Side-chain changes in a minibinder against a NUDIX domain protein

The target is a NUDIX domain-containing protein from Actinomycetota.

Target sequence: MAATHPASGPRRQRVAVYGLCEDSEDRVLLVRAAPYLTVAGQWFLPGGGLDHGEDPASGLRREFSEETGLEVDVGDLRGVLSDVFELPDGADLHTIRIIYDIRSFSGALRDEVDGSSDVARWVPIQEAWELPLRPYVRRALSELR

Starting binder: METFEELIEKLPKMLGQDSPLFRKRALDFLKEAEKRIPKSGLSDKEFDKALIKYAIYKLSTGS

Every structure and outcome described here comes from prediction, not from a measurement of binding.

The first step is S63I, at the binder's C-terminus, where serine only grazes target R14 and the glycines G47 to G49. Predicted binding is essentially unchanged, and serine stays. Isoleucine rests against target V39, F44 and R134 and hydrogen-bonds to R14 through its backbone, but binder T61 leaves R14, so the effects may cancel.

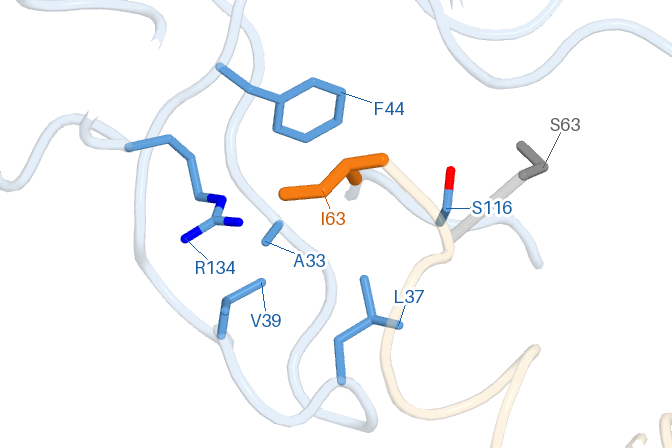
S63I near target V39, F44 and R134, with the old binder laid onto the new pose (old side chain gray, new one orange, target residues blue). Only one of the repeated predictions is pictured each time, with dashes for its possible hydrogen bonds; the text counts only contacts that most of the models share.

Next, I56N replaces an isoleucine in the binder's third helix that lies against target P88 and D89. The result is a predicted loss. Asparagine hydrogen-bonds to D89, but binder L15 loses its hold on target T38 and P88. A small polar group is probably a poor substitute for nonpolar surface here.

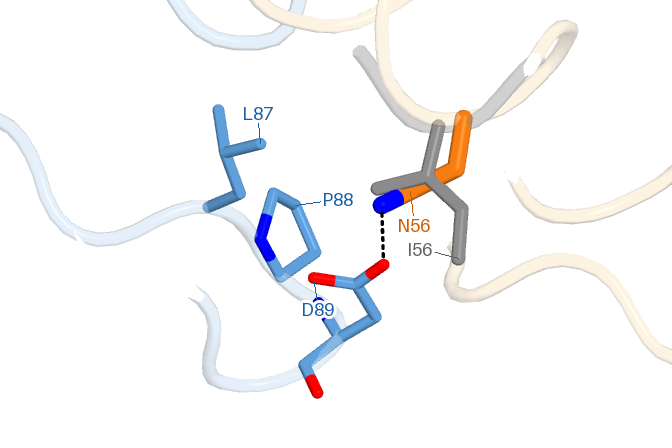
I56N beside target L87, P88 and D89.

L15T/S60K/G62A/S63A alters the first-helix leucine that touches target T38 and P88, the third-helix serine whose backbone bonds to T38, and two loosely engaged tail residues. A large predicted loss follows. K60 and both alanines find contacts, but T15 has no steady partner, and the backbone hydrogen bond between binder L59 and target T38 disappears. No single change can be blamed.

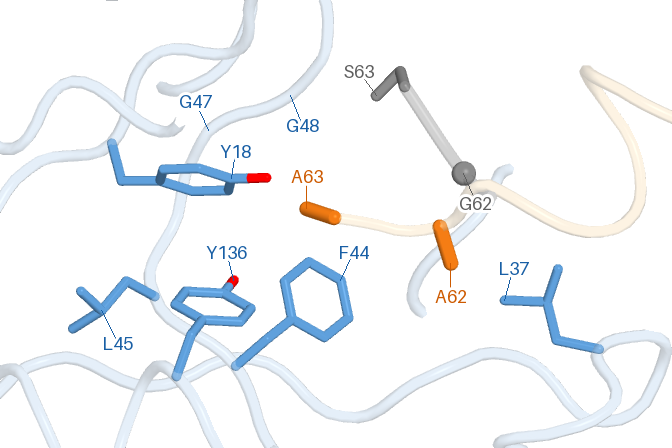
S63A and G62A near target L37, F44 and Y136, with the old binder laid onto the new pose.

F22W/R25E/F29V/L59E changes the second- and third-helix residues around target Y36. Binder F22 only brushes that ring, while the others lie against it, with R25 also salt-bridged to target D114 and L59 bonded to target T38. The variant is predicted to bind far more weakly and has no reliable pose. Disturbed packing and a negative charge near D114 are both plausible causes.

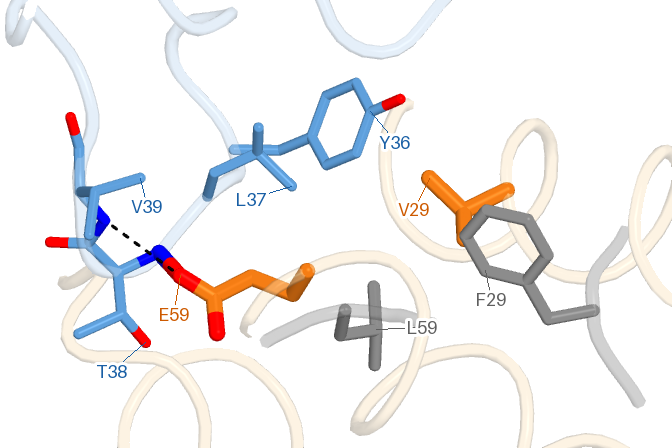
L59E and F29V with target Y36, L37, T38 and V39.

R25K changes only the second-helix arginine that contacts target Y36 and D114. It brings a predicted gain and is carried forward. Lysine still lies against Y36 but hydrogen-bonds to the backbone of D114 in place of the salt bridge, while binder S63 gains hydrogen bonds to target R14 and G49. The slimmer cation may let the binder settle more favorably.

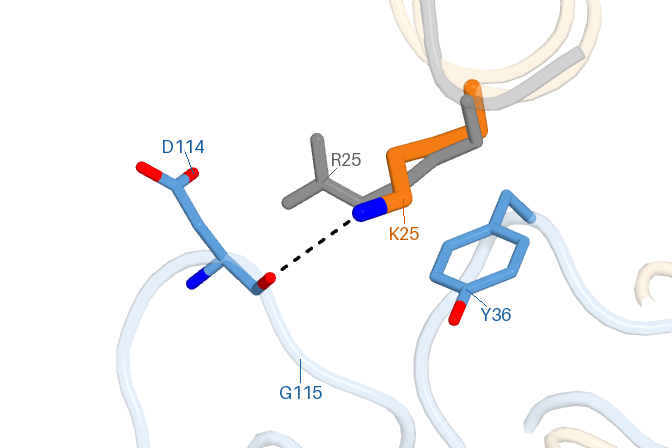
R25K beside target Y36, D114 and G115.

K58A trims a third-helix lysine that has only marginal contact with target L37. This design is predicted to bind more weakly than the best design so far. Alanine is just as peripheral, so the contacts do not explain the loss.

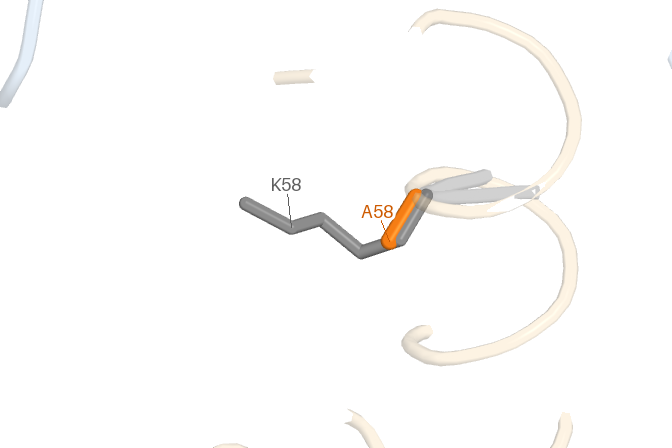
K58A, with no target residue close enough to be drawn.

F29V, now alone, shrinks a second-helix phenylalanine that leans on target Y36. The step gives a predicted loss. Valine makes no lasting contact with the target, and binder M14 slips off target P88. The shorter side chain probably cannot reach the tyrosine ring.

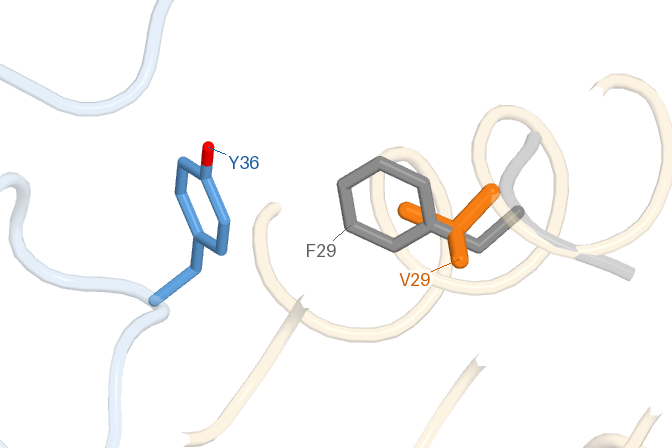
F29V with target Y36.

In the same helix, F22L replaces a phenylalanine that just skims target Y36. The prediction stays about level, and the change is not kept. Leucine also skims the ring, while new contacts from binder S63 may offset those lost by binder M14, L15 and Q17.

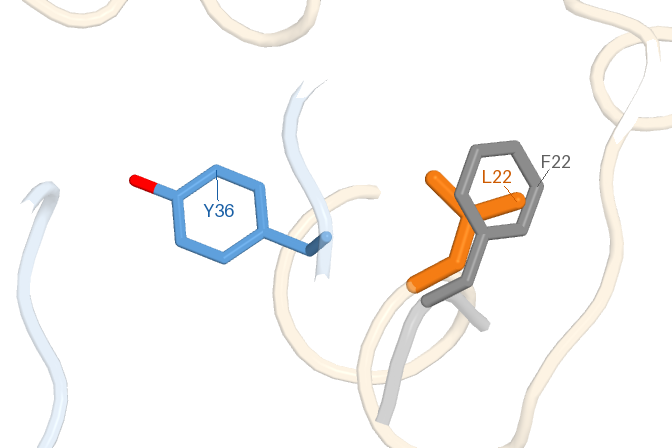
F22L with target Y36.

S63N returns to the terminal serine, which now hydrogen-bonds to target R14 and G49. The design is predicted to bind more tightly, so S63N joins R25K. Asparagine nestles against target F44, G47 and G48. It hydrogen-bonds to target Y136 and the backbones of L45 and G47, and its own backbone bonds to target Y18. Its amide, both donor and acceptor, appears to suit this pocket well enough to outweigh binder T61 losing its packing against R14.

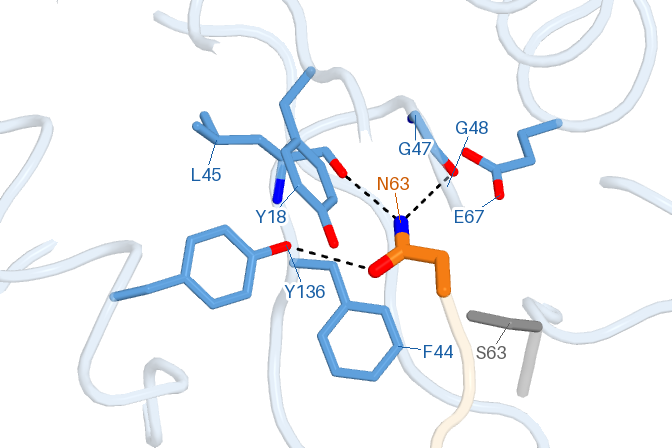
S63N among target Y18, F44, L45, G47 and Y136, with the old binder laid onto the new pose.

Y54E replaces a third-helix tyrosine that has no stable partner on the target. The predicted loss is large. Glutamate contacts a different patch, target V80, L81 and S82, and forms a salt bridge with target R139, while binder N63 loses its bonds to target Y18 and L45. The new contacts probably reflect a displaced binder.

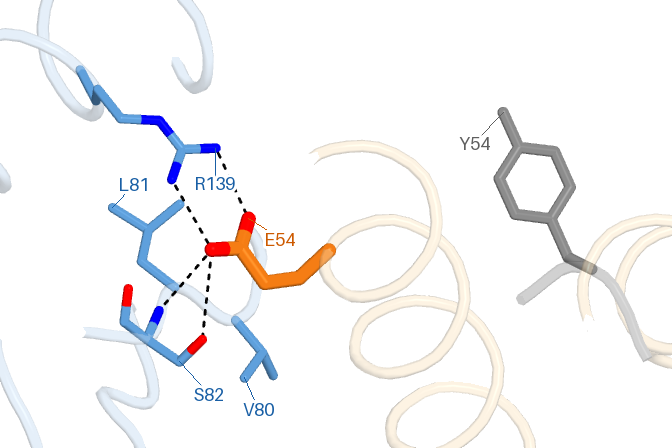
Y54E near target V80, L81, S82 and R139, with the old binder laid onto the new pose.

T61G removes a side chain at the end of the third helix that makes only glancing contacts, including with target R14, L87 and L93. Weaker binding is predicted. The tail finds other hydrogen bonds, with binder N63 trading target Y18 and L45 for E67 and S116. Glycine's flexibility may loosen the segment that positions the asparagine.

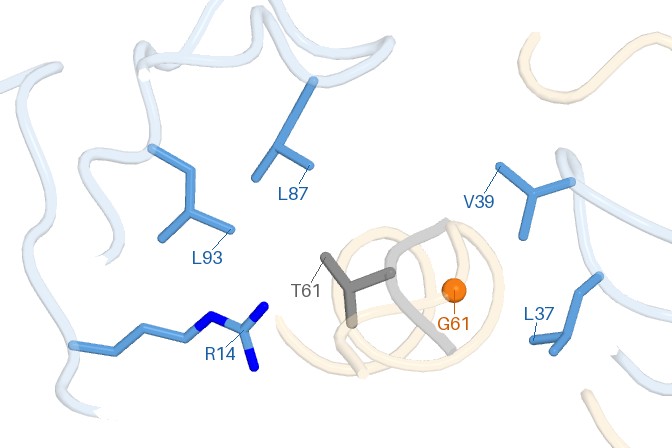
T61G with target R14, L37, V39, L87 and L93.

K53R exchanges one cation for another in the third helix, where lysine sits at the fringe of target R12 and D89. It makes no appreciable predicted difference and is set aside. Arginine reaches target P10, a contact that seems to add little.

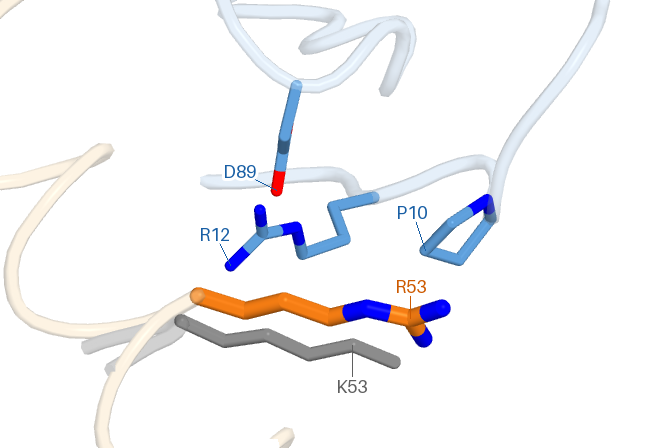
K53R near target P10, R12 and D89.

Q17I/K24R/K53R/I56Y combines that change with three others. Binder Q17, in a loop, touches target Y36 and bonds to its backbone, K24 in the second helix scarcely reaches target D114, and I56 rests on target P88 and D89. Together they give a predicted gain, and all four are carried forward. I17 now lies against target T38, R24 forms a salt bridge with D114, R53 meets target L87, and Y56 spreads across target F85, L87 and P88. Broader nonpolar coverage and the added charge pair may both help, but their contributions cannot be separated.

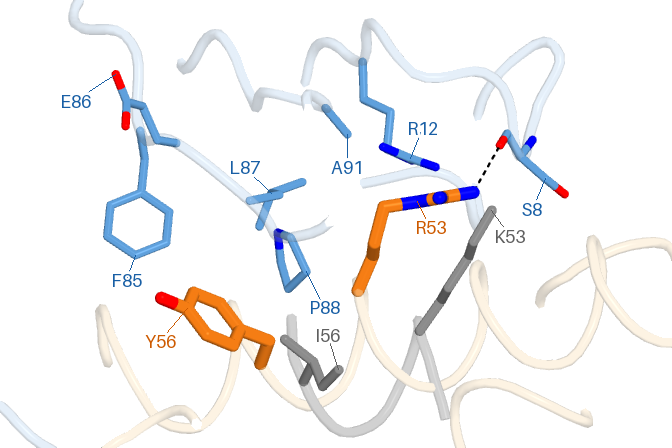
I56Y and K53R with target F85, L87 and P88.

Y57N replaces the neighboring third-helix tyrosine, which presses against target R14 and L93. Predicted binding falls sharply. Asparagine hardly reaches L93, and binder D28 ends up near the like charge of target D114. A large ring is probably needed to span this gap.

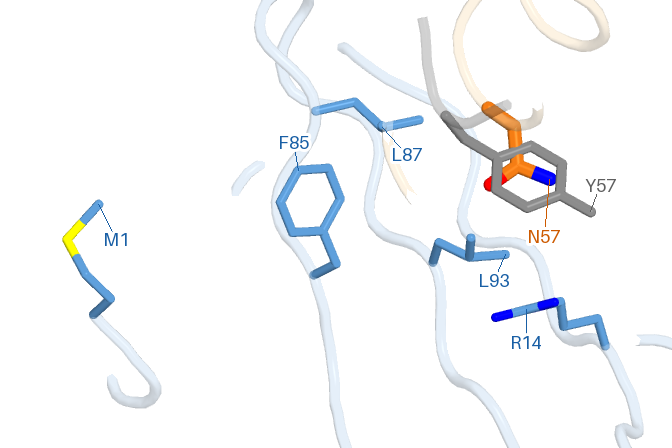
Y57N with target R14, F85, L87 and L93.

K25Q neutralizes the lysine beside target Y36, which in the best design so far makes both a salt bridge to target D114 and a hydrogen bond to its backbone. The outcome is a large predicted loss, with no dependable placement of the binder. Since arginine and lysine both support a pose, positive charge is likely what this position needs.

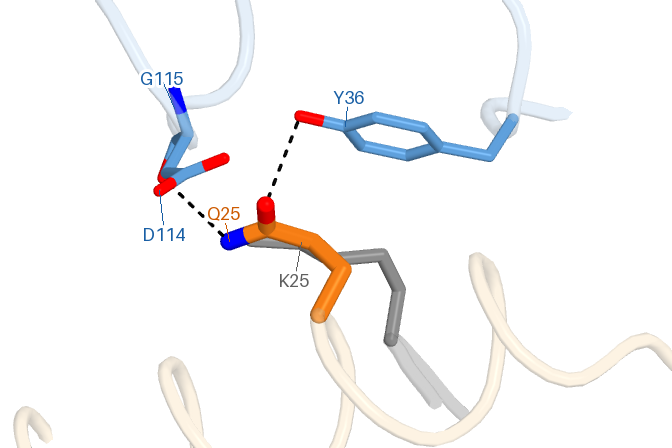
K25Q beside target Y36, D114 and G115.

F22M/Y56D/L59K/S60T alters the peripheral F22 and three third-helix residues. Binder Y56 covers target F85, L87 and P88, L59 contacts target Y36 and T38, and S60 contacts target T38 and F85. The variant is predicted to bind much more weakly, and its pose is uncertain. Putting charges at two nonpolar contacts is a likely cause, though neither change is tested alone.

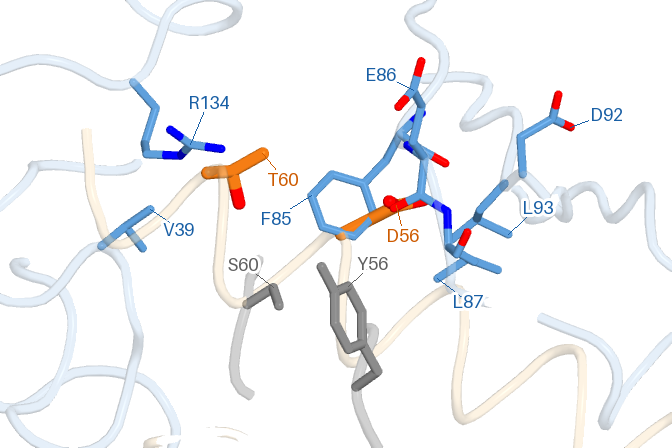
Y56D and S60T near target F85, E86 and L87, with the variant laid onto the earlier design's pose.

Y54Q revisits the third-helix tyrosine that lacks a steady target contact. Predicted binding is much the same, and tyrosine stays. Glutamine adds a hydrogen bond to target R12 without evident benefit. Its tolerance suggests that the loss with Y54E came from the negative charge rather than the missing ring.

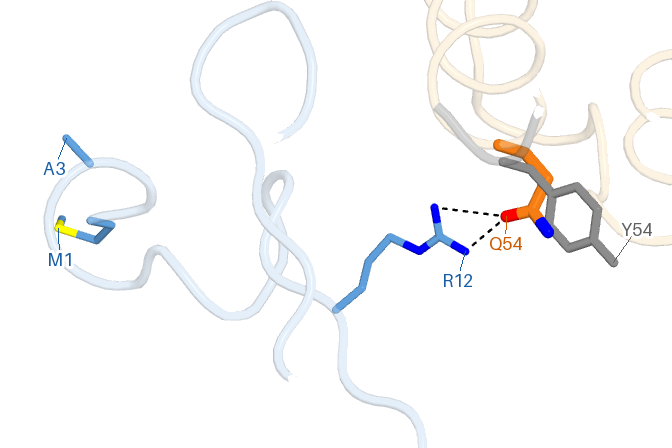
Y54Q near target M1, A3 and R12.

K25I/K58A/T61Y/N63V changes the lysine paired with target D114, the peripheral K58, the threonine now touching target F85, and the asparagine in the pocket by target Y18. This is a large predicted loss, and no convincing pose emerges. Losing both the charge at binder position 25 and the terminal amide could account for it, although the other changes may contribute.

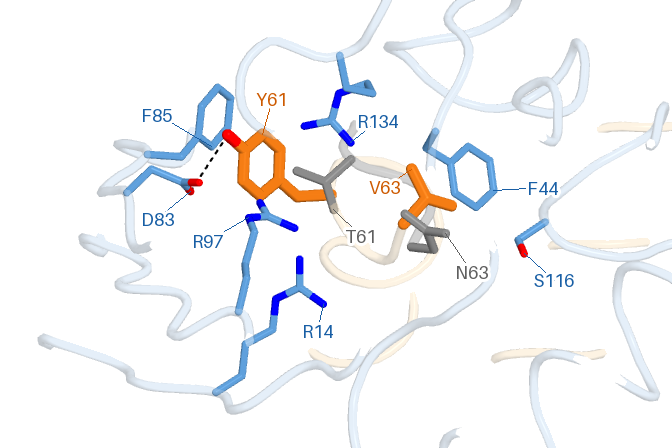
N63V and T61Y with target R14, F44, F85 and R97.

L21K/I37F/I52V/N63D changes a second-helix leucine on target Y36, a loop isoleucine with no steady contact, a third-helix isoleucine grazing target P88, and the pocket asparagine. The combination is predicted to bind more weakly. K21 still touches Y36, while F37 and V52 have no stable partners. D63 forms salt bridges with target R14 and R97 but lacks the bonds to target L45, G47 and Y136, perhaps because its side chain cannot donate hydrogen bonds. Binder K25 also loses its salt bridge, and F29 leaves Y36, so the cause is not isolated.

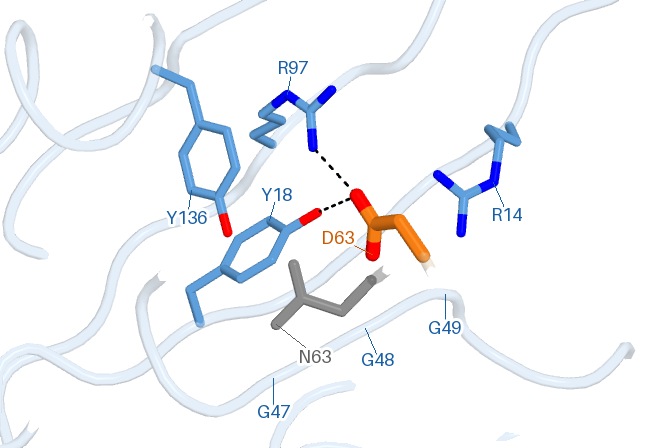
N63D among target R14, Y18, G47, R97 and Y136.

The best design overall carries Q17I/K24R/R25K/K53R/I56Y/S63N. It shows a large predicted gain over the start, and its interface is modelled with confidence.

Final binder: METFEELIEKLPKMLGIDSPLFRRKALDFLKEAEKRIPKSGLSDKEFDKALIRYAYYKLSTGN

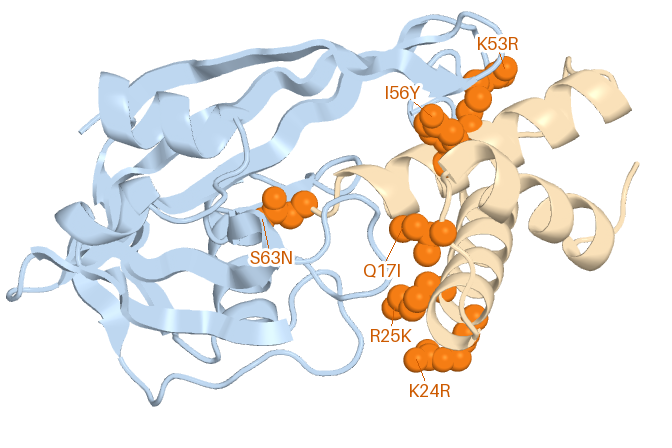
The whole final complex, with the target pale blue, the binder pale orange and the side chains that differ from the start as orange spheres.

The predictions favor a binder that surrounds target Y36 with nonpolar side chains, here L21, F29 and L59, and offers positive charge to target D114. Lysine does best at binder position 25, with R24 alongside. Binder L15 and I17 cover target T38, which the backbones of L59 and S60 also hold. On the third helix, the favored design sets tyrosines at 56 and 57 against target F85, L87, P88, L93 and R14. At position 63, asparagine is preferred for the pocket lined by target Y18, F44, L45, G47 and Y136.

The predictions argue against removing the positive charge at binder position 25, shrinking F29, or placing small polar residues at 56 or 57. They also disfavor glutamate at 54, alanine at 58 and glycine at 61, so a residue with little direct contact is not necessarily free to change.